Q: The target is ribosome-binding factor A from Methanomethylovorans: MSTLSPLYDEKLQQIKAILLETFAGEDVRIIRIDLDKRGYSHNSTEIAIGILSRSQGDRKKLIDSMEKIGKINFPYTMDLIDLSRVSESLRAQLLEDGEVWKDWK

The starting nanobody, numbered sequentially, is: EVQLVESGGGLVQAGGSLRLFCAASGFTLGNYDVAWLRQAPGKRREWVAYIDTDGRPEYADSVRDRFTISRDNAKNTVSLQMNSLKPEDTAIYFCAADSSIVFWIRNGQFNFEHWGQGTQVTVSS

The predicted pose of the binder on its target:
């Protein structure tokens, strides 16, 4: 985990808690994407999280989690990515060296 | 030029109905997930309804069973049928489209790839 400040770490942990709660009981992986190594440049992205499910993901849970996260007051930009709907090539790129927050059951 | 334009807003009495339309020009809306969001005065923008490229809808709990989202890819439009309207539904309604699987939050607000300018819905008591 790369950290630049206590505020960043605090907000990252709040985001993690929301995602773990929202996807509790789901057979999914939740991965923090390593922005320094993935080559992904979605301008100004400071936090990137991927959700990978064994079937096509539950889009409502993604939207609900983003809405809950949006209520957190923080100064960072964030991407939440449905890894179940990206190409295999992009999935492999985004998963490289990622930090696992939740693993398969 | 890529553009989303909302229409169908207006003034309606409580219990009434309105149908909003979202029309795309400059791109094929059928390749995009589409959401309706709304913003009441002094409040944060909140999502209302969502429809994916396969036509599967999702709704916020506050509008479930009263609102219906649908898409017509031949006409390059998405619509929102709003029934049993309440004064708390008063807001500017925005259509938004996103072809990527990425959602952005900056300063606590949703950010989609394309946004309309919004259409006012006012529900009088």
């Amino acid at each position: 985990m790369s950290t630049l400040s206590p505020l960043y770490d605090e907000k990252l942990q709040q985001i993690k808690a929301i995602l773990l709660e929202t996807f509790a009981g789901e057979d999914v992986r939740i991965i923090r994407i390593d922005l320094d190594k993935r080559g992904y440049s979605h301008n100004s992205t400071e936090i990137a999280i991927g959700i990978l499910s064994r079937s096509q993901g539950d889009r409502k849970k993604l939207i609900d989690s983003m809405e809950k996260i949006g209520k957190i007051n923080f100064p960072y930009t964030m991407d939440l990515i449905d890894l179940s709907r990206v190409s295999e090539s992009l999935r492999a790129q985004l998963l490289e060296d990622g930090e696992v927050w939740k693993d398969w059951k | 030029e890529v553009q989303l334009v909302e229409s169908g807003g207006g003034l309606v009495q409580a219990g009434g109905s309105l149908r909003l339309f979202c029309a795309a020009s400059g791109f094929t809306l059928g390749n995009y997930d589409v959401a309706w969001l709304r913003q009441a005065p002094g409040k944060r923008r909140e999502w209302v309804a969502y429809i994916d490229t396969d036509g599967r809808p999702e709704y916020a709990d506050s509008v479930r069973d009263r609102f219906t989202i649908s898409r017509d890819n031949a006409k390059n439009t998405v619509s929102l049928q709003m029934n049993s309207l309440k004064p708390e539904d008063t807001a500017i309604y925005f259509c938004a489209a996103d072809s990527s699987i990425v959602f952005w939050i900056r300063n606590g607000q949703f950010n989609f790839e394309h946004w309309g300018q919004g259409t006012q819905v006012t529900v009088s008591s």

A: All structures and binding outcomes here are computed predictions rather than laboratory measurements.

Q: What does I to L at binder position 105 do?

A: I105, in CDR3, rests against target M66, I69 and G70 and shares a backbone hydrogen bond with M78. Computed binding goes up, so L105 enters the parent sequence. Leucine keeps those contacts and also packs against M78, suggesting that its shape suits this hydrophobic patch better.

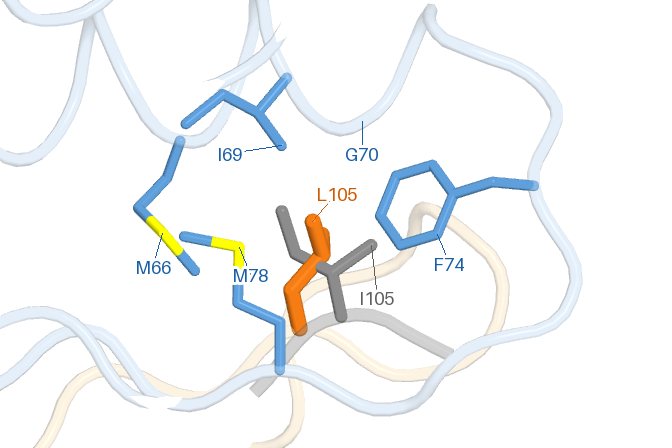
I to L at 105, with the old side chain gray, the new one orange, and target residues including M66, I69 and M78 blue. These views use one predicted model apiece and draw its polar contacts as dashes; only those that persist from model to model count as bonds in the text.

Q: And V to T at position 102?

A: The valine lies against target D79 and I81. Computed binding holds steady, and V102 stays. The similarly sized threonine touches target Y40 and I81, apparently an even trade.

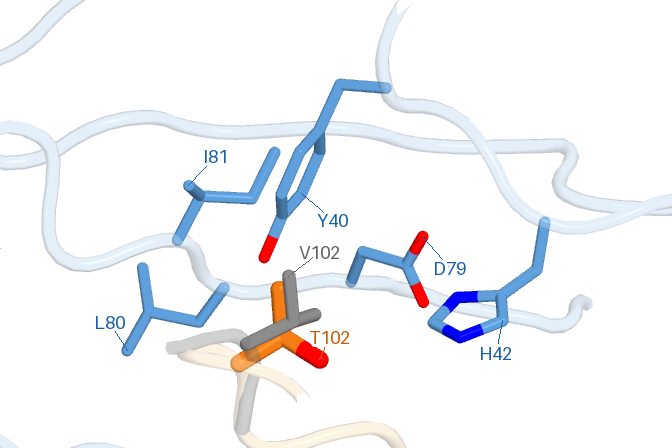
V to T at 102, with target Y40, D79 and I81.

Q: What about R to N at position 106, which contacts target T77?

A: Predicted binding is about the same, so R106 remains. Asparagine only grazes T77, which suggests that this contact contributes little here.

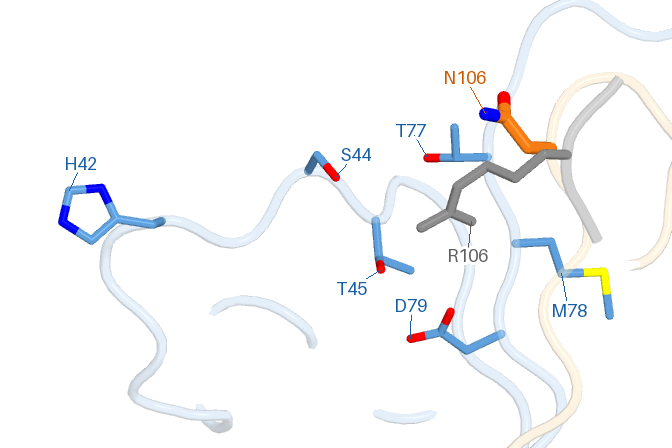
R to N at 106, with target T45, T77 and D79.

Q: Binder F110 sits against target M66. What follows from F to S at position 110?

A: This variant is expected to be a weaker binder and is dropped. It has no reliable modelled pose, but small, polar serine probably cannot cover the methionine as phenylalanine does.

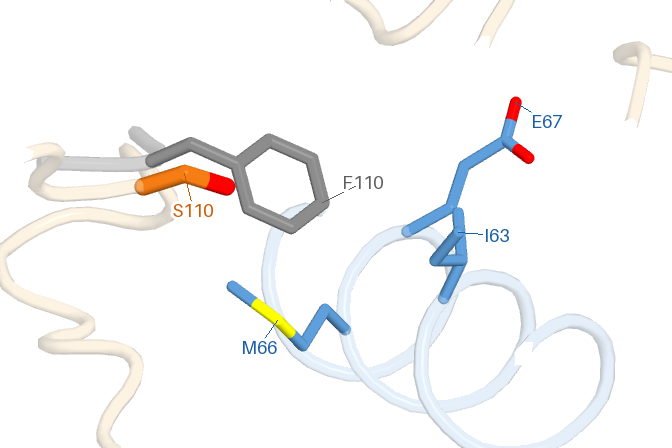
F to S at 110, with target I63, M66 and E67.

Q: How does G to L at position 108 fare?

A: The glycine just brushes target G70. Computed binding goes down, and G108 is kept. The new contacts are uncertain; the loop may need glycine's flexibility or lack room for leucine.

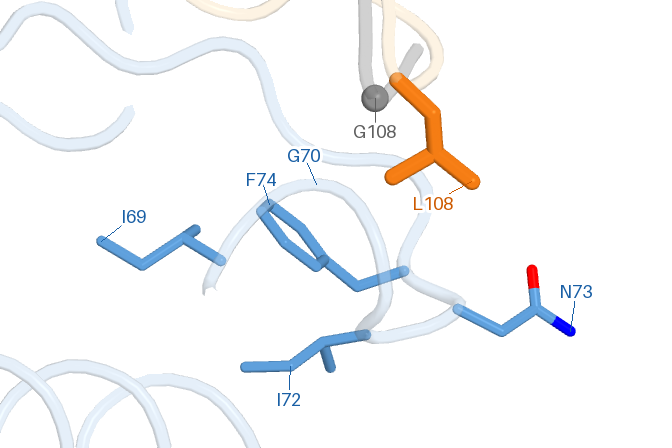
G to L at 108, with target I69, G70 and F74.

Q: What happens with I to R at position 101?

A: I101 touches target R85 and V86, and its backbone hydrogen-bonds to that of D82. Computed binding hardly moves, leaving the parent sequence as it is. Arginine retains only the R85 contact and brings like charges together, so the contacts don't explain why it is tolerated.

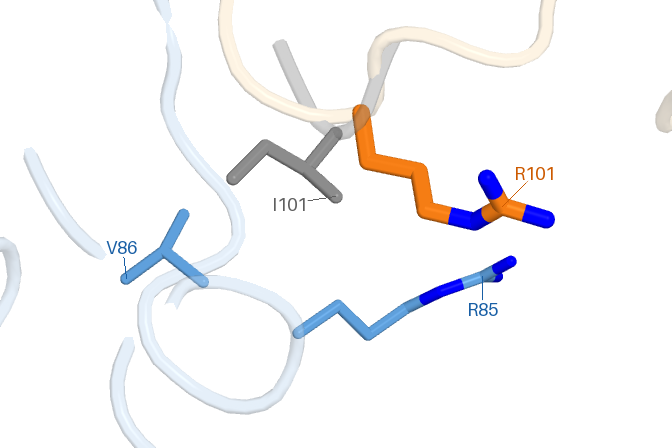
I to R at 101, with target R85 and V86.

Q: Suppose a round combines D to K at position 33 with F to I at position 103?

A: D33, in CDR1, forms a salt bridge with target R59. F103 nestles among target R59, L62, I63 and M66, with a backbone hydrogen bond to L80. Computed binding goes down, and neither substitution is kept. No dependable pose emerges. Charge repulsion or loss of the ring could be responsible.

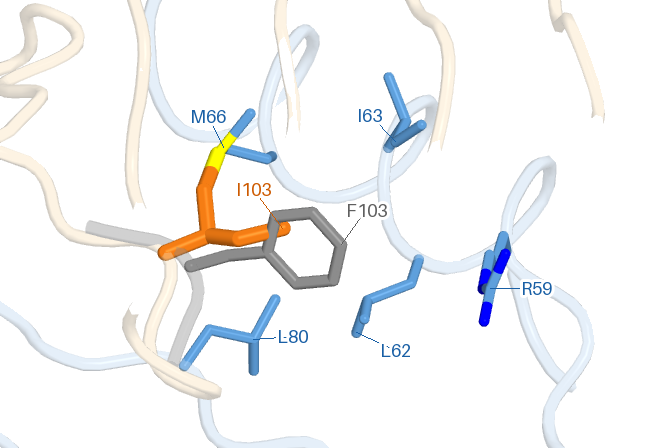
F to I at 103, with target R59, L62, I63 and M66.

Q: And F to M at position 103 alone, at that same patch?

A: Expected binding is essentially unchanged, and F103 stays. Methionine holds on to target I63, M66 and the L80 backbone bond, so a flexible hydrophobic chain seems able to replace the ring.

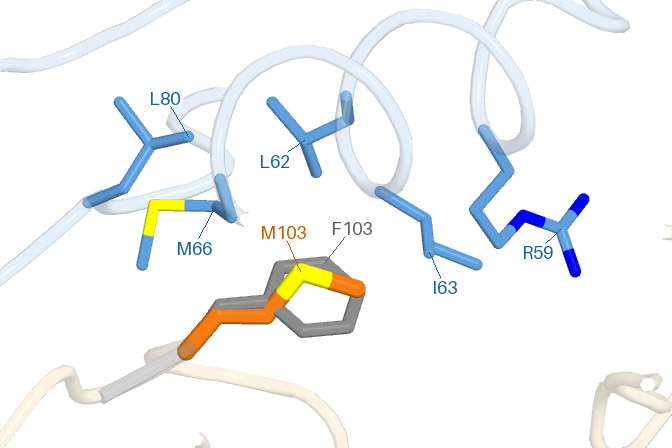
F to M at 103, with target I63, M66 and L80.

Q: What about V to F at position 102, beside target D79 and I81?

A: Computed binding stays level, so valine remains. Phenylalanine additionally reaches target Y40 and H42, and binder W104 gains a hydrogen bond to H42, but these extra contacts bring no evident benefit.

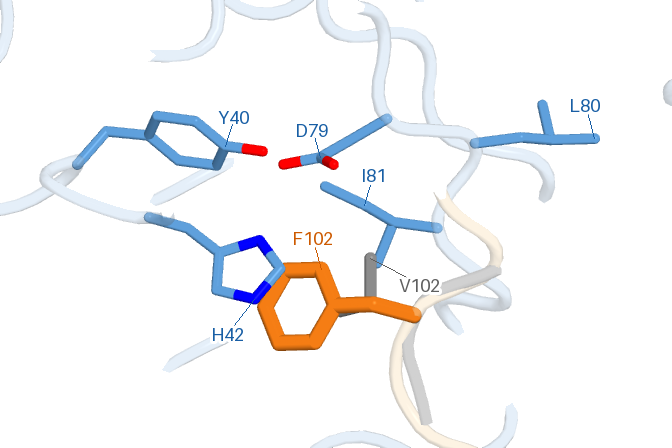
V to F at 102, with target Y40, H42, D79 and I81.

Q: How do Y to P at position 50 and F to W at position 103 do together?

A: Y50, in CDR2, hydrogen-bonds to target R59 and leans on R59 and I63, both also touched by binder F103. The pair is expected to make a weaker binder and is discarded. The complex cannot be placed with confidence. Proline might distort the binder's strand, or tryptophan might be too bulky.

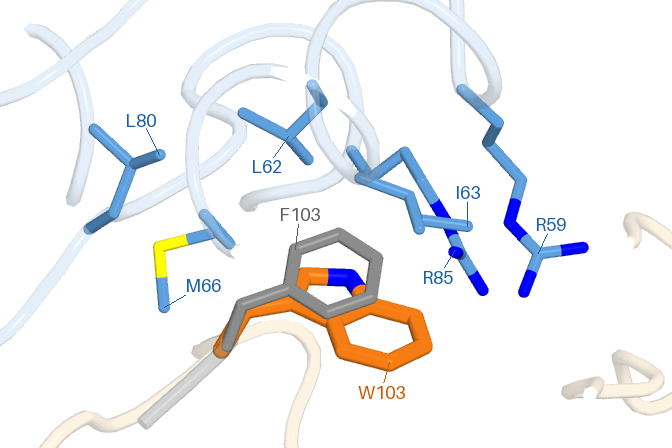
F to W at 103, with target R59, L62, I63 and M66.

Q: What does W to R at position 104 do?

A: In the parent sequence, W104 rests on target H42. Computed binding goes up sharply, and R104 is carried forward. Arginine hydrogen-bonds to H42, contacts target T77 and forms a salt bridge with D79. Pairing with that acidic side chain probably explains much of the gain.

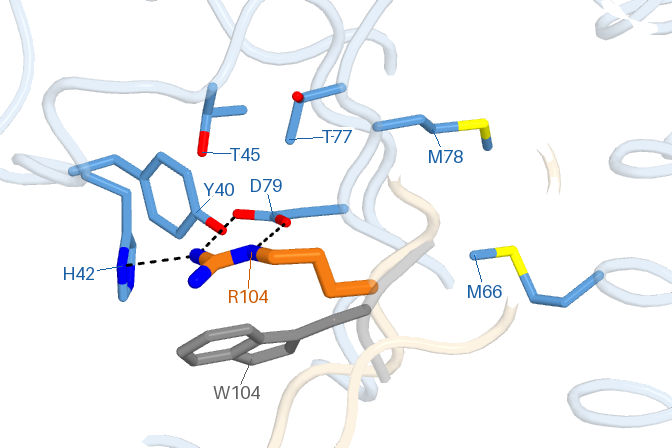
W to R at 104, with target H42, T77 and D79.

Q: And I to E at position 101, next to target D82, R85 and V86?

A: There is no real change in computed binding, so I101 stays. Glutamate preserves the packing and the D82 backbone bond, suggesting that charge matters little here.

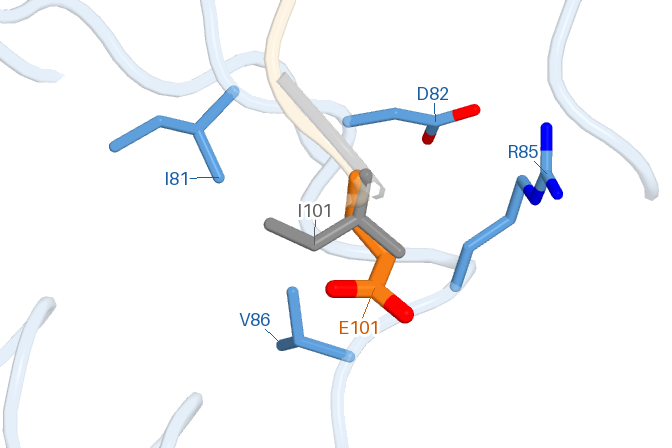
I to E at 101, with target D82, R85 and V86.

Q: What if I to R at position 101 comes with F to L at position 110?

A: I101 has those same contacts, while F110 now lies against target I63, M66 and E67. This variant is expected to be a stronger binder and becomes the parent sequence. R101 keeps the D82 bond and R85 contact, and L110 covers M66 and E67. Target R59 switches its salt bridge from binder D33 to D52, and binder E46 no longer sits near the like-charged target E67. The rearrangement may help, but neither substitution can be credited alone.

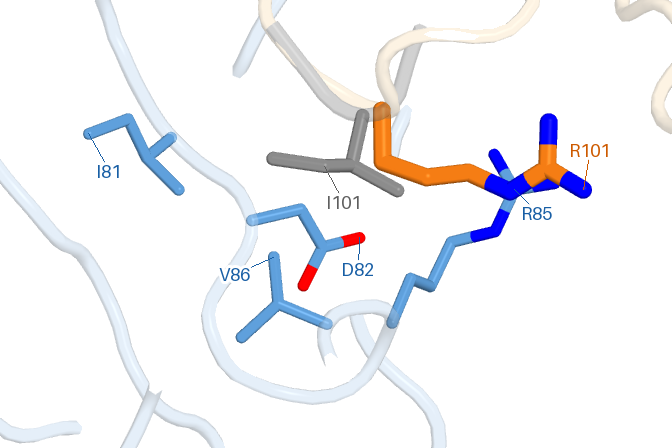
I to R at 101, with target D82, R85 and V86.

Q: How about E to R at position 58?

A: Binder E58 touches target K60 and lies near the like-charged target D58. Computed binding goes down steeply, and the substitution is rejected. Arginine still touches K60, while the R59 salt bridge returns from binder D52 to D33. A positive charge beside target R59 and K60 is plausibly unfavorable.

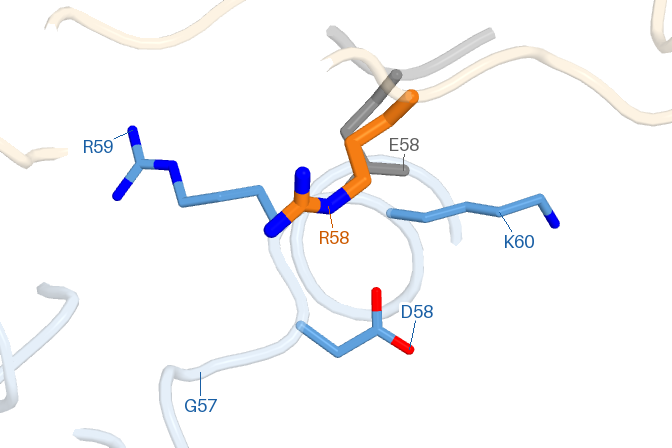
E to R at 58, with target D58, R59 and K60.

Q: Binder Y50 now rests on target R59 and I63. What comes of Y to F at position 50?

A: Predicted binding is much the same, and tyrosine is retained. Phenylalanine contacts only I63, so the hydroxyl appears dispensable.

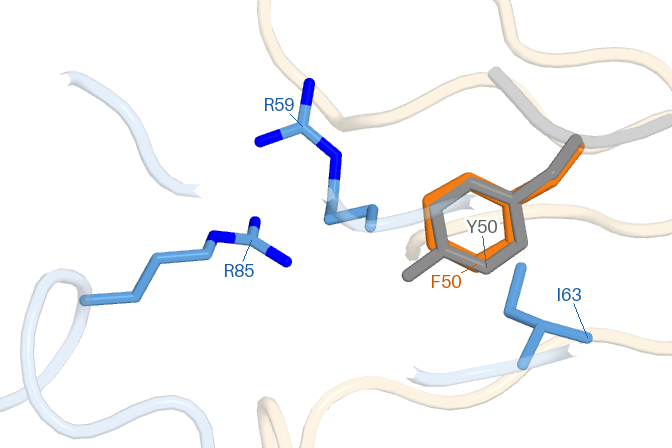
Y to F at 50, with target R59, I63 and R85.

Q: And a round with D to Y at both positions 33 and 52?

A: Binder D33 and D52 form salt bridges with target R85 and R59, respectively. A much weaker binder is expected, so both aspartates stay. There is no trustworthy pose to inspect, but removing both arginines' acidic partners is a likely cause.

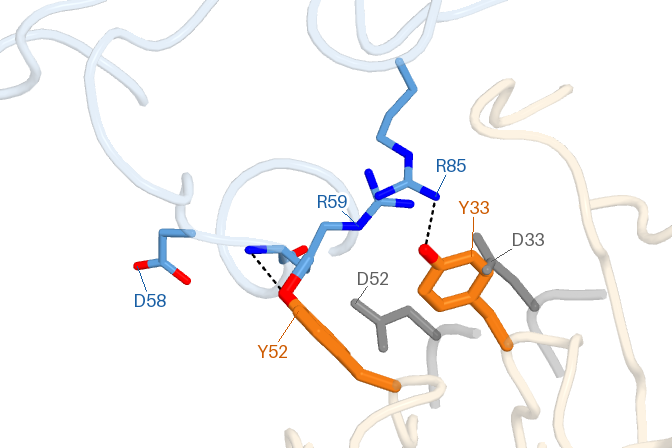
D to Y at 33 and 52, with target D58, R59 and R85.

Q: What about R to L at position 56 with E to S at position 58?

A: Each old residue faces a like charge: binder R56 is near target R59, and binder E58 is near target D58 while touching K60. Computed binding goes up, and both substitutions are kept. L56 and S58 pack against target D58, and S58 also contacts R59 and hydrogen-bonds to its backbone. Relief of repulsion may contribute, though the two effects cannot be separated.

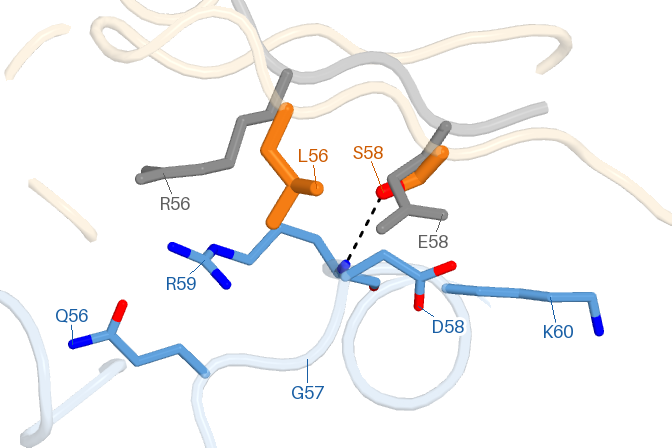
R to L at 56 and E to S at 58, with target D58, R59 and K60.

Q: Which design is best overall?

A: The one carrying L56, S58, R101, R104, L105 and L110, which is expected to be a far stronger binder than the start: EVQLVESGGGLVQAGGSLRLFCAASGFTLGNYDVAWLRQAPGKRREWVAYIDTDGLPSYADSVRDRFTISRDNAKNTVSLQMNSLKPEDTAIYFCAADSSRVFRLRNGQLNFEHWGQGTQVTVSS

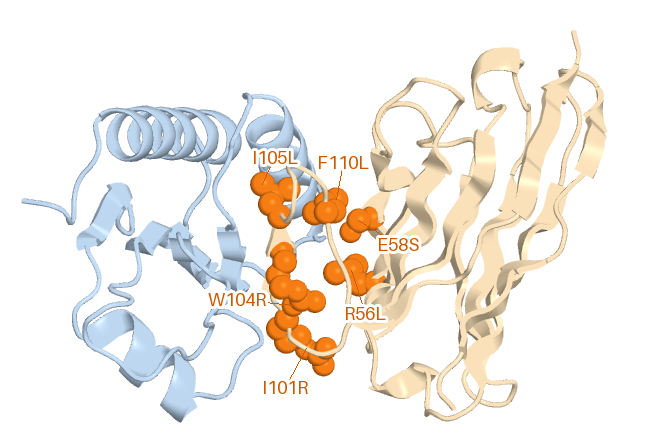
The whole final complex, with the target pale blue, the binder pale orange and side chains that differ from the start as orange spheres.

Q: What does this target want from a binder?

A: The predictions favor a CDR3 whose backbone at 101, 103 and 105 pairs with target D82, L80 and M78. Hydrophobic side chains suit the neighboring target helix: phenylalanine or methionine at 103, leucine at 105, and leucine or phenylalanine at 110. Arginine is favored at 104, beside target D79, while 101 and 102 tolerate varied side chains.

Outside CDR3, they favor aspartates at 33 and 52 facing target R85 and R59, an aromatic ring at 50, and uncharged residues at 56 and 58. They argue against arginine at 58, serine at 110, leucine at 108, and replacing both aspartates with tyrosine.